# A minibinder against a HicB family antitoxin

The target, a type II toxin-antitoxin system HicB family antitoxin from Hyphomicrobiales, posed a problem of mixed chemistry. Its strands presented aromatic and aliphatic side chains, while the adjoining loops set hydrophobic residues among charged and polar ones. A binder had to cover the greasy surfaces without depriving the polar groups of partners.

Target sequence: MSRIEWRQDHVAGVPLNRHVGFVGCIEVGSVAYDGSNRFWIWSTPLQEDAWGYGPTEQAARAALEFWLASWLENFRPFFQADGTPPA

Starting minibinder, 80 residues: SAKKTIKRLKRNIKALKPQAKSDVGIPIELNVDEMSIEELIDLLESLLEKASSKSFKSDLKKILKVLKKIAKEEKKAAKQ

Backbone model:
């Protein structure tokens, strides 16, 4: 899933210590470092109980990408074999 | 608009649920969408008091500042 665009998150123009992943205009997840436990946390707004850990930022981003790919498979029946949406 | 800002703030707070669970032990099932601004302020102040991660505390403080600004503006409008 190489099409996720990552941006730093903000509140009222002030940067936060988290990075948010987008597919187009849709937020698909985020990663944040937990300094007290020394791991990265990924999460997604698509499913409130979907979150986990990674030992590095790259691992947390990859876990989100894997989760998203699995989540998207639920929509496979709505697409043609060549990946185009139904008419 | 104030409604858009509050919706974005609630989204920011929901995104912090895993960090709250990990650092403080707060249940991930919190119903942020139904909470008032004052309830959100109380929640974030409680989290800030208990949190140990510097980056998590910093983000809590940033969100809390915006919530308090909105709450102050609402109290001013109500007195006019």
């Amino acid at each position: 899933m190489s099409r996720i665009e990552w941006r730093q998150d903000h509140v009222a123009g002030v940067p936060l210590n988290r990075h948010v992943g987008f597919v187009g205009c849709i937020e698909v997840g985020s990663v944040a470092y937990d300094g007290s436990n020394r791991f990265w946390i990924w999460s997604t707004p698509l499913q409130e109980d979907a979150w986990g850990y990674g030992p590095t930022e790259q691992a947390a981003r990859a876990a989100l990408e894997f989760w998203l790919a699995s989540w998207l498979e639920n929509f496979r029946p709505f697409f043609q074999a060549d990946g185009t949406p139904p008419a | 608009s104030a409604k858009k800002t509050i919706k974005r703030l609630k989204r920011n707070i929901k995104a912090l649920k895993p960090q709250a669970k990990s650092d403080v032990g707060i249940p991930i099932e919190l119903n942020v969408d139904e909470m008032s601004i004052e309830e959100l302020i109380d929640l974030l102040e409680s989290l800030l008091e208990k949190a140990s991660s510097k980056s998590f505390k910093s983000d809590l403080k940033k969100i809390l500042k915006v919530l308090k600004k909105i709450a102050k503006e609402e109290k001013k409008a109500a007195k006019q």

All structures and binding effects here were computed rather than measured, and may be mistaken. Each mutant was compared with the template, the best design up to that point. Replacements always belong to the binder, and target residues are identified as such.

## The polar contacts

The first mutant combined K14L and K17E in helix 1. Binder K14 had grazed target E48, and K17 had formed a salt bridge with it. The pair was strongly disfavored by the calculation, which found no reliable bound arrangement. Facing one carboxylate with another was a plausible cause, although K14L may have contributed.

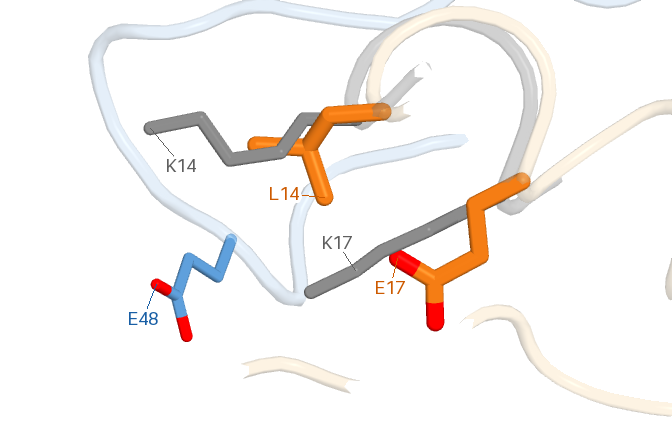
K17E and K14L beside target E48, with old side chains in gray, new ones in orange and target residues in blue. These views use one predicted model apiece and draw its polar contacts as dashes; the description keeps to bonds found in a majority of the models.

S52N replaced a loop serine that hydrogen-bonded to target S36. It was predicted to be harmless but offered no gain, so the template stayed. The asparagine only brushed target S36, suggesting that this hydrogen bond was dispensable.

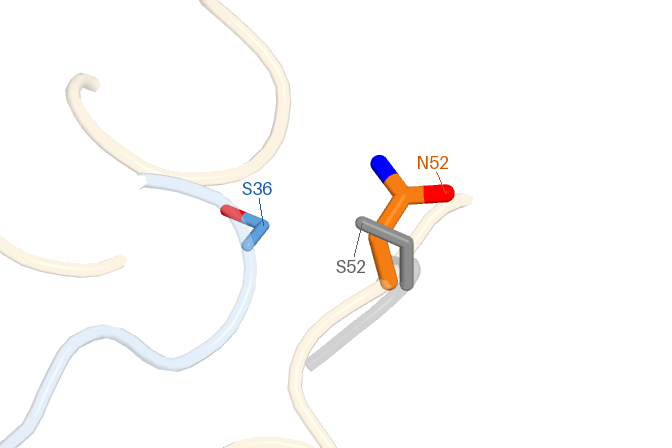
S52N next to target S36.

## Helix 1 and the aromatic patch

A15G and S22V were tried together. Binder A15 had lightly touched target R18 and S43, while S22 had hydrogen-bonded to target D34 and N37 and rested against Y53. The mutant scored about level with the template and was set aside. The glycine backbone bonded to target R18, and the valine lay against target I41, W51 and Y53. This new packing may have been offset by the lost serine bonds, by glycine's flexibility, or by the packing that binder P18 and Q19 gave up.

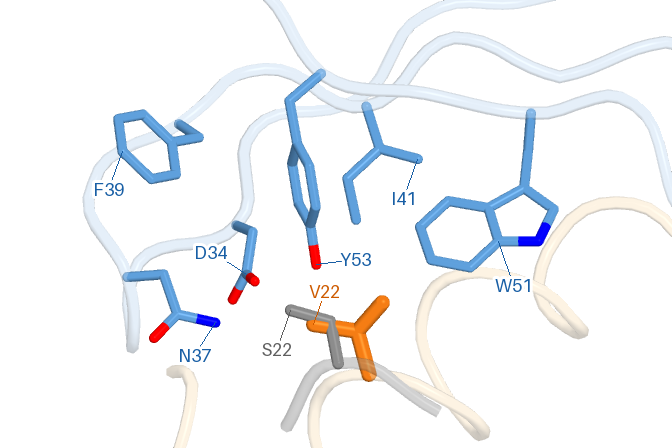
S22V among target D34, N37, F39, I41, W51 and Y53.

S22V was then paired with S58D, which replaced a helix 3 serine in marginal contact with target N17. This mutant came out ahead in the prediction and became the template. Binder V22 traded the serine's hydrogen bonds for a seat among target F39, I41, W51 and Y53, while D58 remained peripheral. Burying a nonpolar side chain in this patch was an attractive explanation, but neither replacement was tested alone.

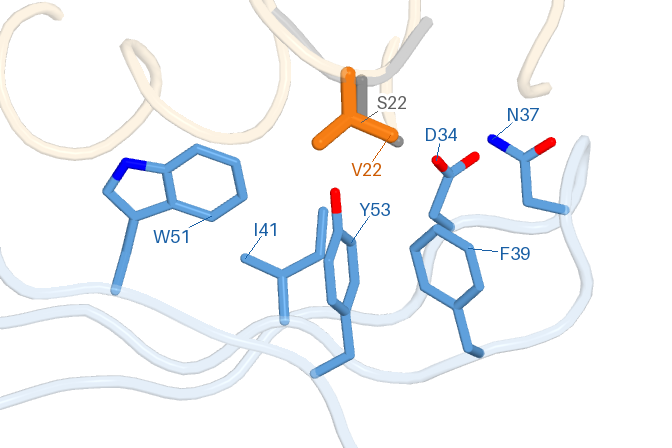
S22V with target F39, I41, W51 and Y53, alongside D34 and N37.

## The target's loops

The next mutant carried L9M and S52T. Binder L9 had only just reached target V11, and S52 had bonded to target S36. The pair scored below the template and was dropped. Methionine packed against target V11 and threonine preserved the hydrogen bond, so the contacts did not explain the decline.

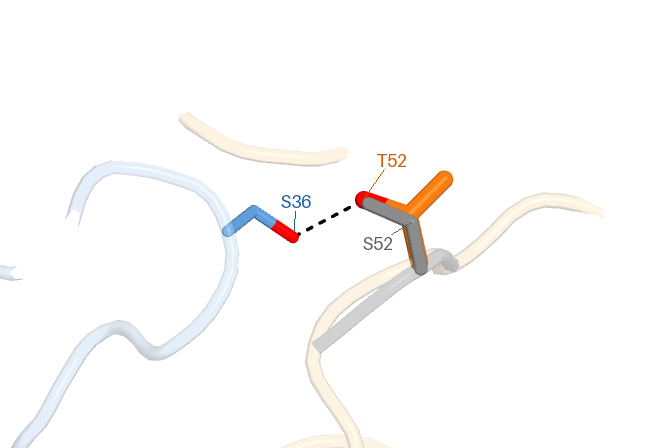
S52T beside target S36.

L16V shortened a helix 1 leucine that skimmed target R18. It was predicted to be very harmful, and no dependable complex emerged. Valine branches close to the backbone and suits helices less well than leucine, so the damage may have involved the binder's own fold.

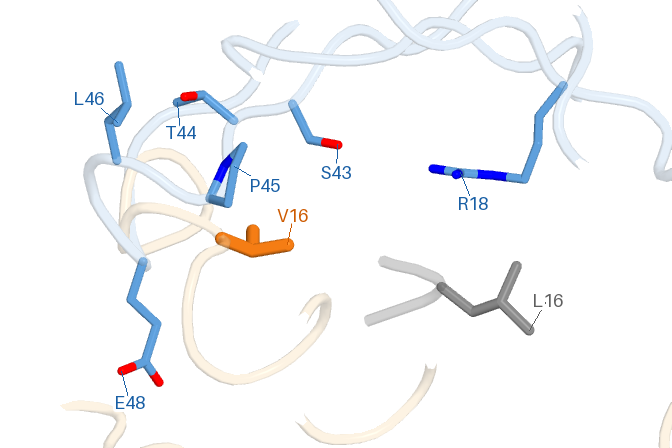
L16V near target R18, S43, P45 and E48.

S55D altered a helix 3 serine that hydrogen-bonded to the backbone of target Y33 and met target N17 through packing and a backbone hydrogen bond. The calculation favored it, and it entered the template. Aspartate kept both contacts with target N17 but lost the bond to Y33, and binder P18 ceased packing against target S43. The contacts left the gain unexplained, though a negative charge near the start of a helix may have stabilized it.

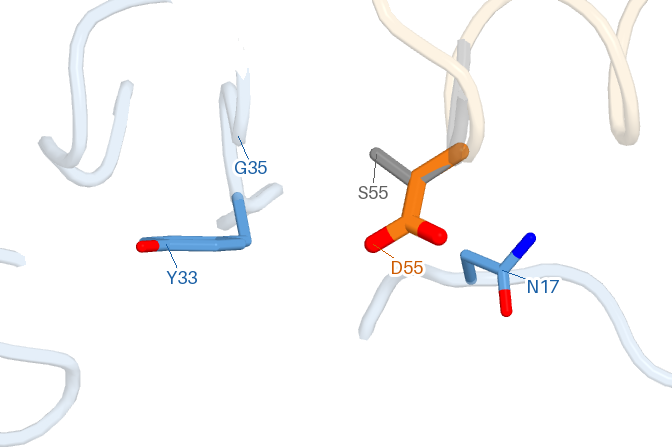
S55D with target N17, Y33 and G35.

R11Q was combined with L16D. Binder R11 had formed salt bridges with target D9 and E27 while lying near the like-charged target R18, which binder L16 grazed. The mutant fell far behind in the prediction and could not be placed convincingly. Glutamine removed the charge needed for those bridges, and aspartate put a charge at a hydrophobic position; either could have been responsible.

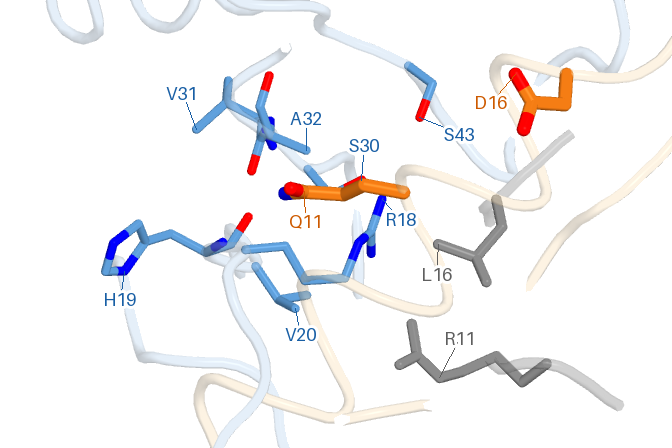
R11Q and L16D near target R18, V20, A32 and S43.

S52A and D55R replaced the serine bonded to target S36 and the aspartate resting on target N17. The result was far inferior by the score, with no trustworthy binding geometry. Since S52N had surrendered the same hydrogen bond without penalty, suspicion fell on the bulk and reversed charge of arginine, although its effect was not isolated.

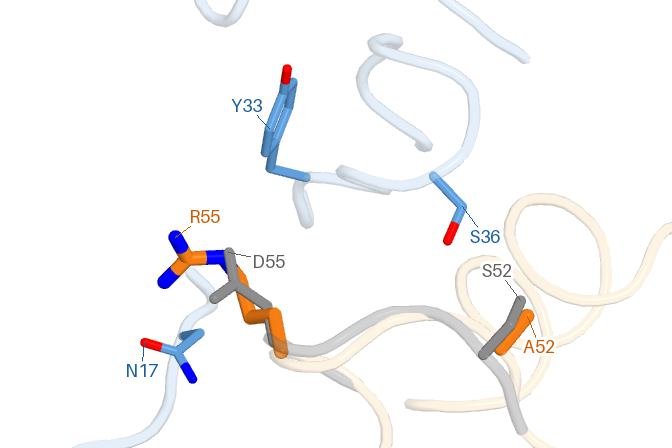
D55R and S52A with target N17, Y33 and S36.

Another mutant joined K17T to K62R. Binder K17 had paired with target E48, while K62 had lain along target V14 and L16 and bonded to the backbone of P15. It scored far below the template and yielded no credible complex. Both mutants lacking binder K17 thus fared badly, consistent with a useful salt bridge, but arginine's broad head might also have fitted the loop poorly.

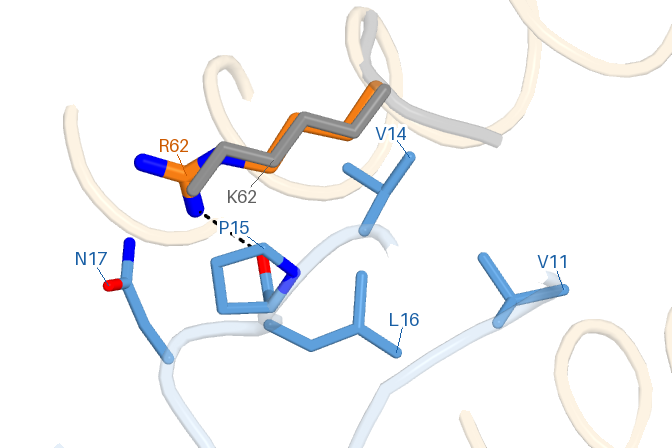
K62R beside target V11, V14, P15, L16 and N17.

A15E came with D58T. In this template the backbone of binder A15 bonded to target R18, and D58 scarcely met target N17. The calculation heavily disfavored the pair and left the binding mode unresolved. Glutamate may have been too large for the space, or repelled by target D9 and E27, but D58T could not be excluded.

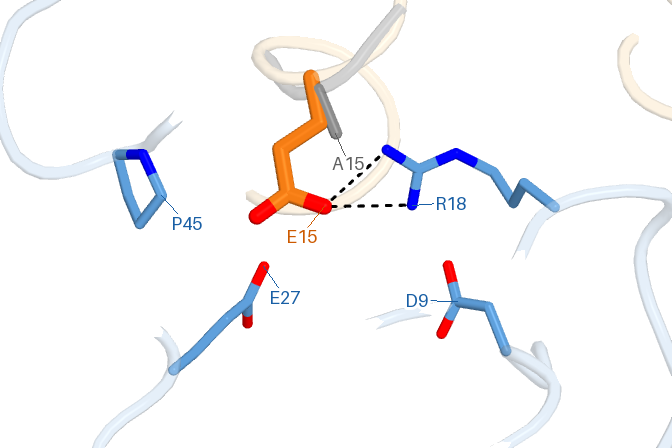
A15E among target D9, R18, E27 and P45.

N12T replaced a helix 1 asparagine that leaned on target V11. It came out behind in the prediction and was discarded. Threonine made only glancing contacts with target D9, L16 and R18. Binder R11 lost its bridge to target D9, and binder A15 its bond to target R18. The branched residue probably shifted the helix, at a cost that new contacts from binder L9 and D23 did not repay.

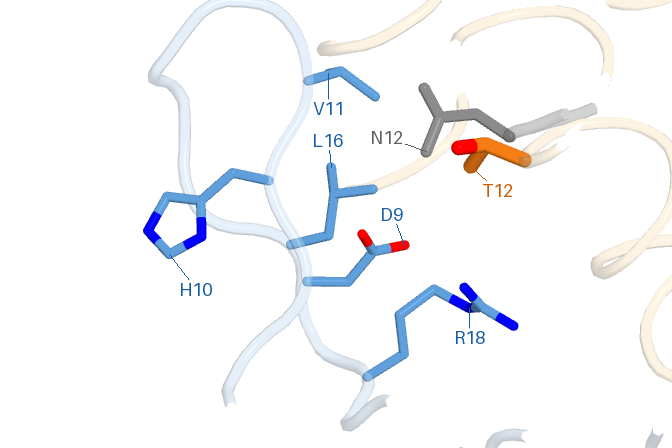
N12T with target D9, H10, V11, L16 and R18.

D59P and I63V both lay in helix 3. Binder D59 had packed against target L16 and N17, bonding to the latter's backbone and side chain, and I63 had covered target V11. The pair was predicted to be severely harmful, with no reliable placement on the target. Proline could not reproduce those bonds and likely distorted the helix, while the shorter valine may have weakened packing.

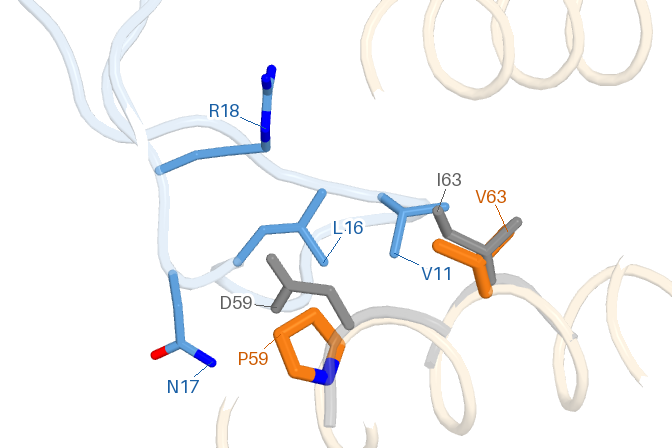
D59P and I63V facing target V11, L16, N17 and R18.

## Along the face of helix 1

P18A was paired with I28M. Binder P18 had rested on target W51, and the loop residue I28 had brushed target E48, D49 and W51. The mutant was superior by the score, and both replacements were carried forward. Alanine stayed against target W51, methionine made no lasting target contact, and binder Q19 gained a hydrogen bond to target R18. Removing proline may have made helix 1 more regular, though the credit could not be divided.

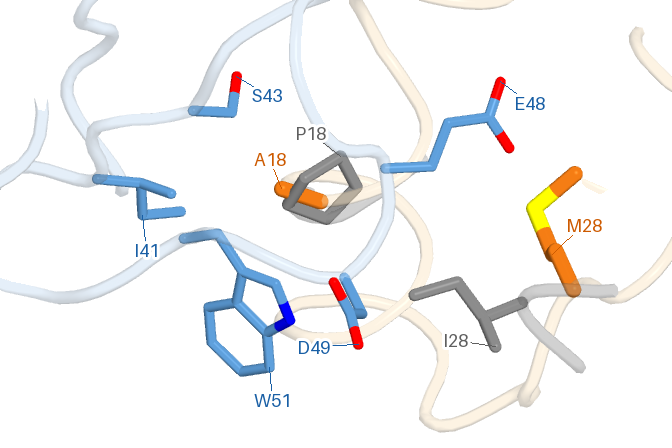
P18A and I28M near target I41, S43, E48, D49 and W51.

N12T was tried on this template, where the asparagine both touched target V11 and bonded to the backbone of target H10. It scored below the template. Threonine merely skimmed target D9 and L16, and target V11 lost its packing with binder I63 while gaining that of L9. Asparagine's unbranched attachment and longer reach apparently suited this loop better.

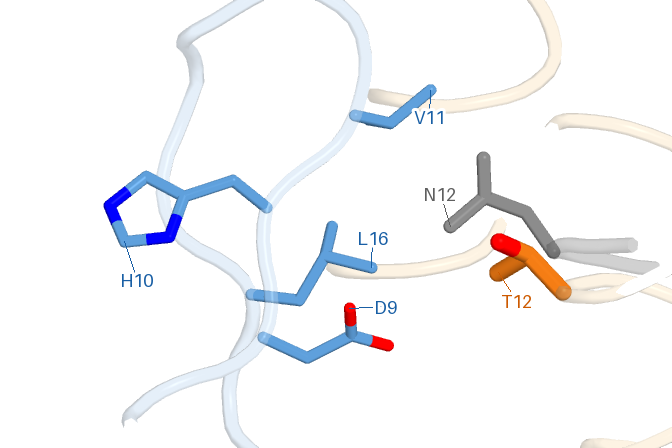
N12T beside target D9, H10, V11 and L16.

L16V was also tested on this template, in which the leucine packed against target R18. The calculation strongly disfavored it and found no convincing complex. Valine had now done badly whether leucine's target contact was faint or firm, which suggested a structural role for the leucine.

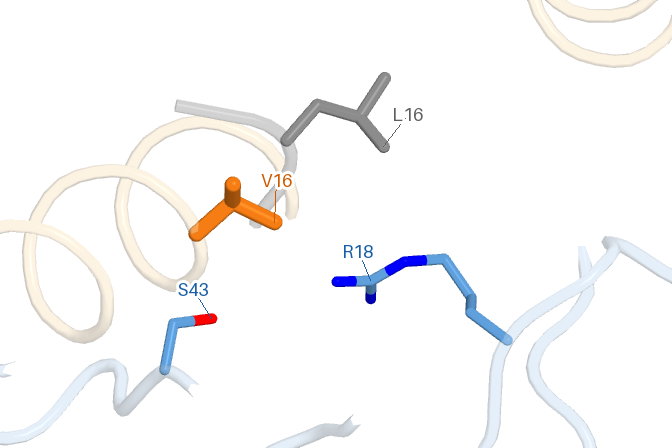
L16V with target R18 and S43.

## The whole interface

The best design carried P18A, S22V, I28M, S55D and S58D. It scored far above the starting design, and its interface was predicted with confidence.

Final sequence: SAKKTIKRLKRNIKALKAQAKVDVGIPMELNVDEMSIEELIDLLESLLEKASSKDFKDDLKKILKVLKKIAKEEKKAAKQ

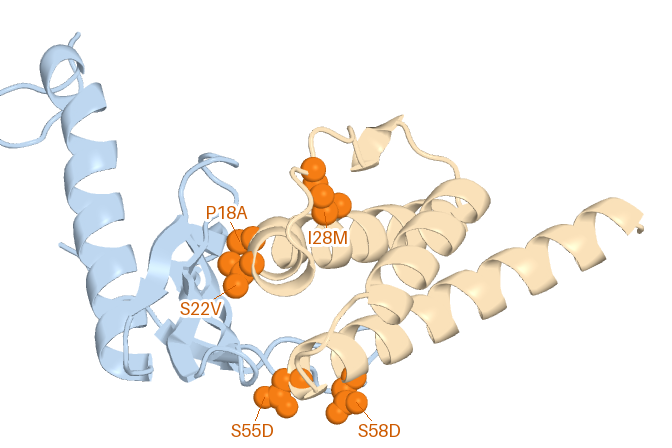
The final complex, with the target in pale blue, the binder in pale orange and side chains that differ from the start as orange spheres.

On helix 1, the predictions favored designs with small nonpolar residues at positions 18 and 22, the first against target W51 and the second among target F39, I41, W51 and Y53. Around these stood positive charges, binder R11 for target D9 and E27 and binder K17 for target E48. Asparagine at binder position 12 and leucine at 16 were supported by single replacements, and a small residue at 15 more tentatively.

On helix 3, the predictions favored aspartate over serine at 55. The best design also kept D59 to hydrogen-bond with target N17, and K62, I63 and V66 to cover the target's hydrophobic loop residues. The clearest replacements to avoid were valine at 16 and threonine at 12. Paired mutants also argued, less specifically, against losing the positive charge at 11 or 17, acids at 15 or 16, arginine at 55 or 62, and proline at 59.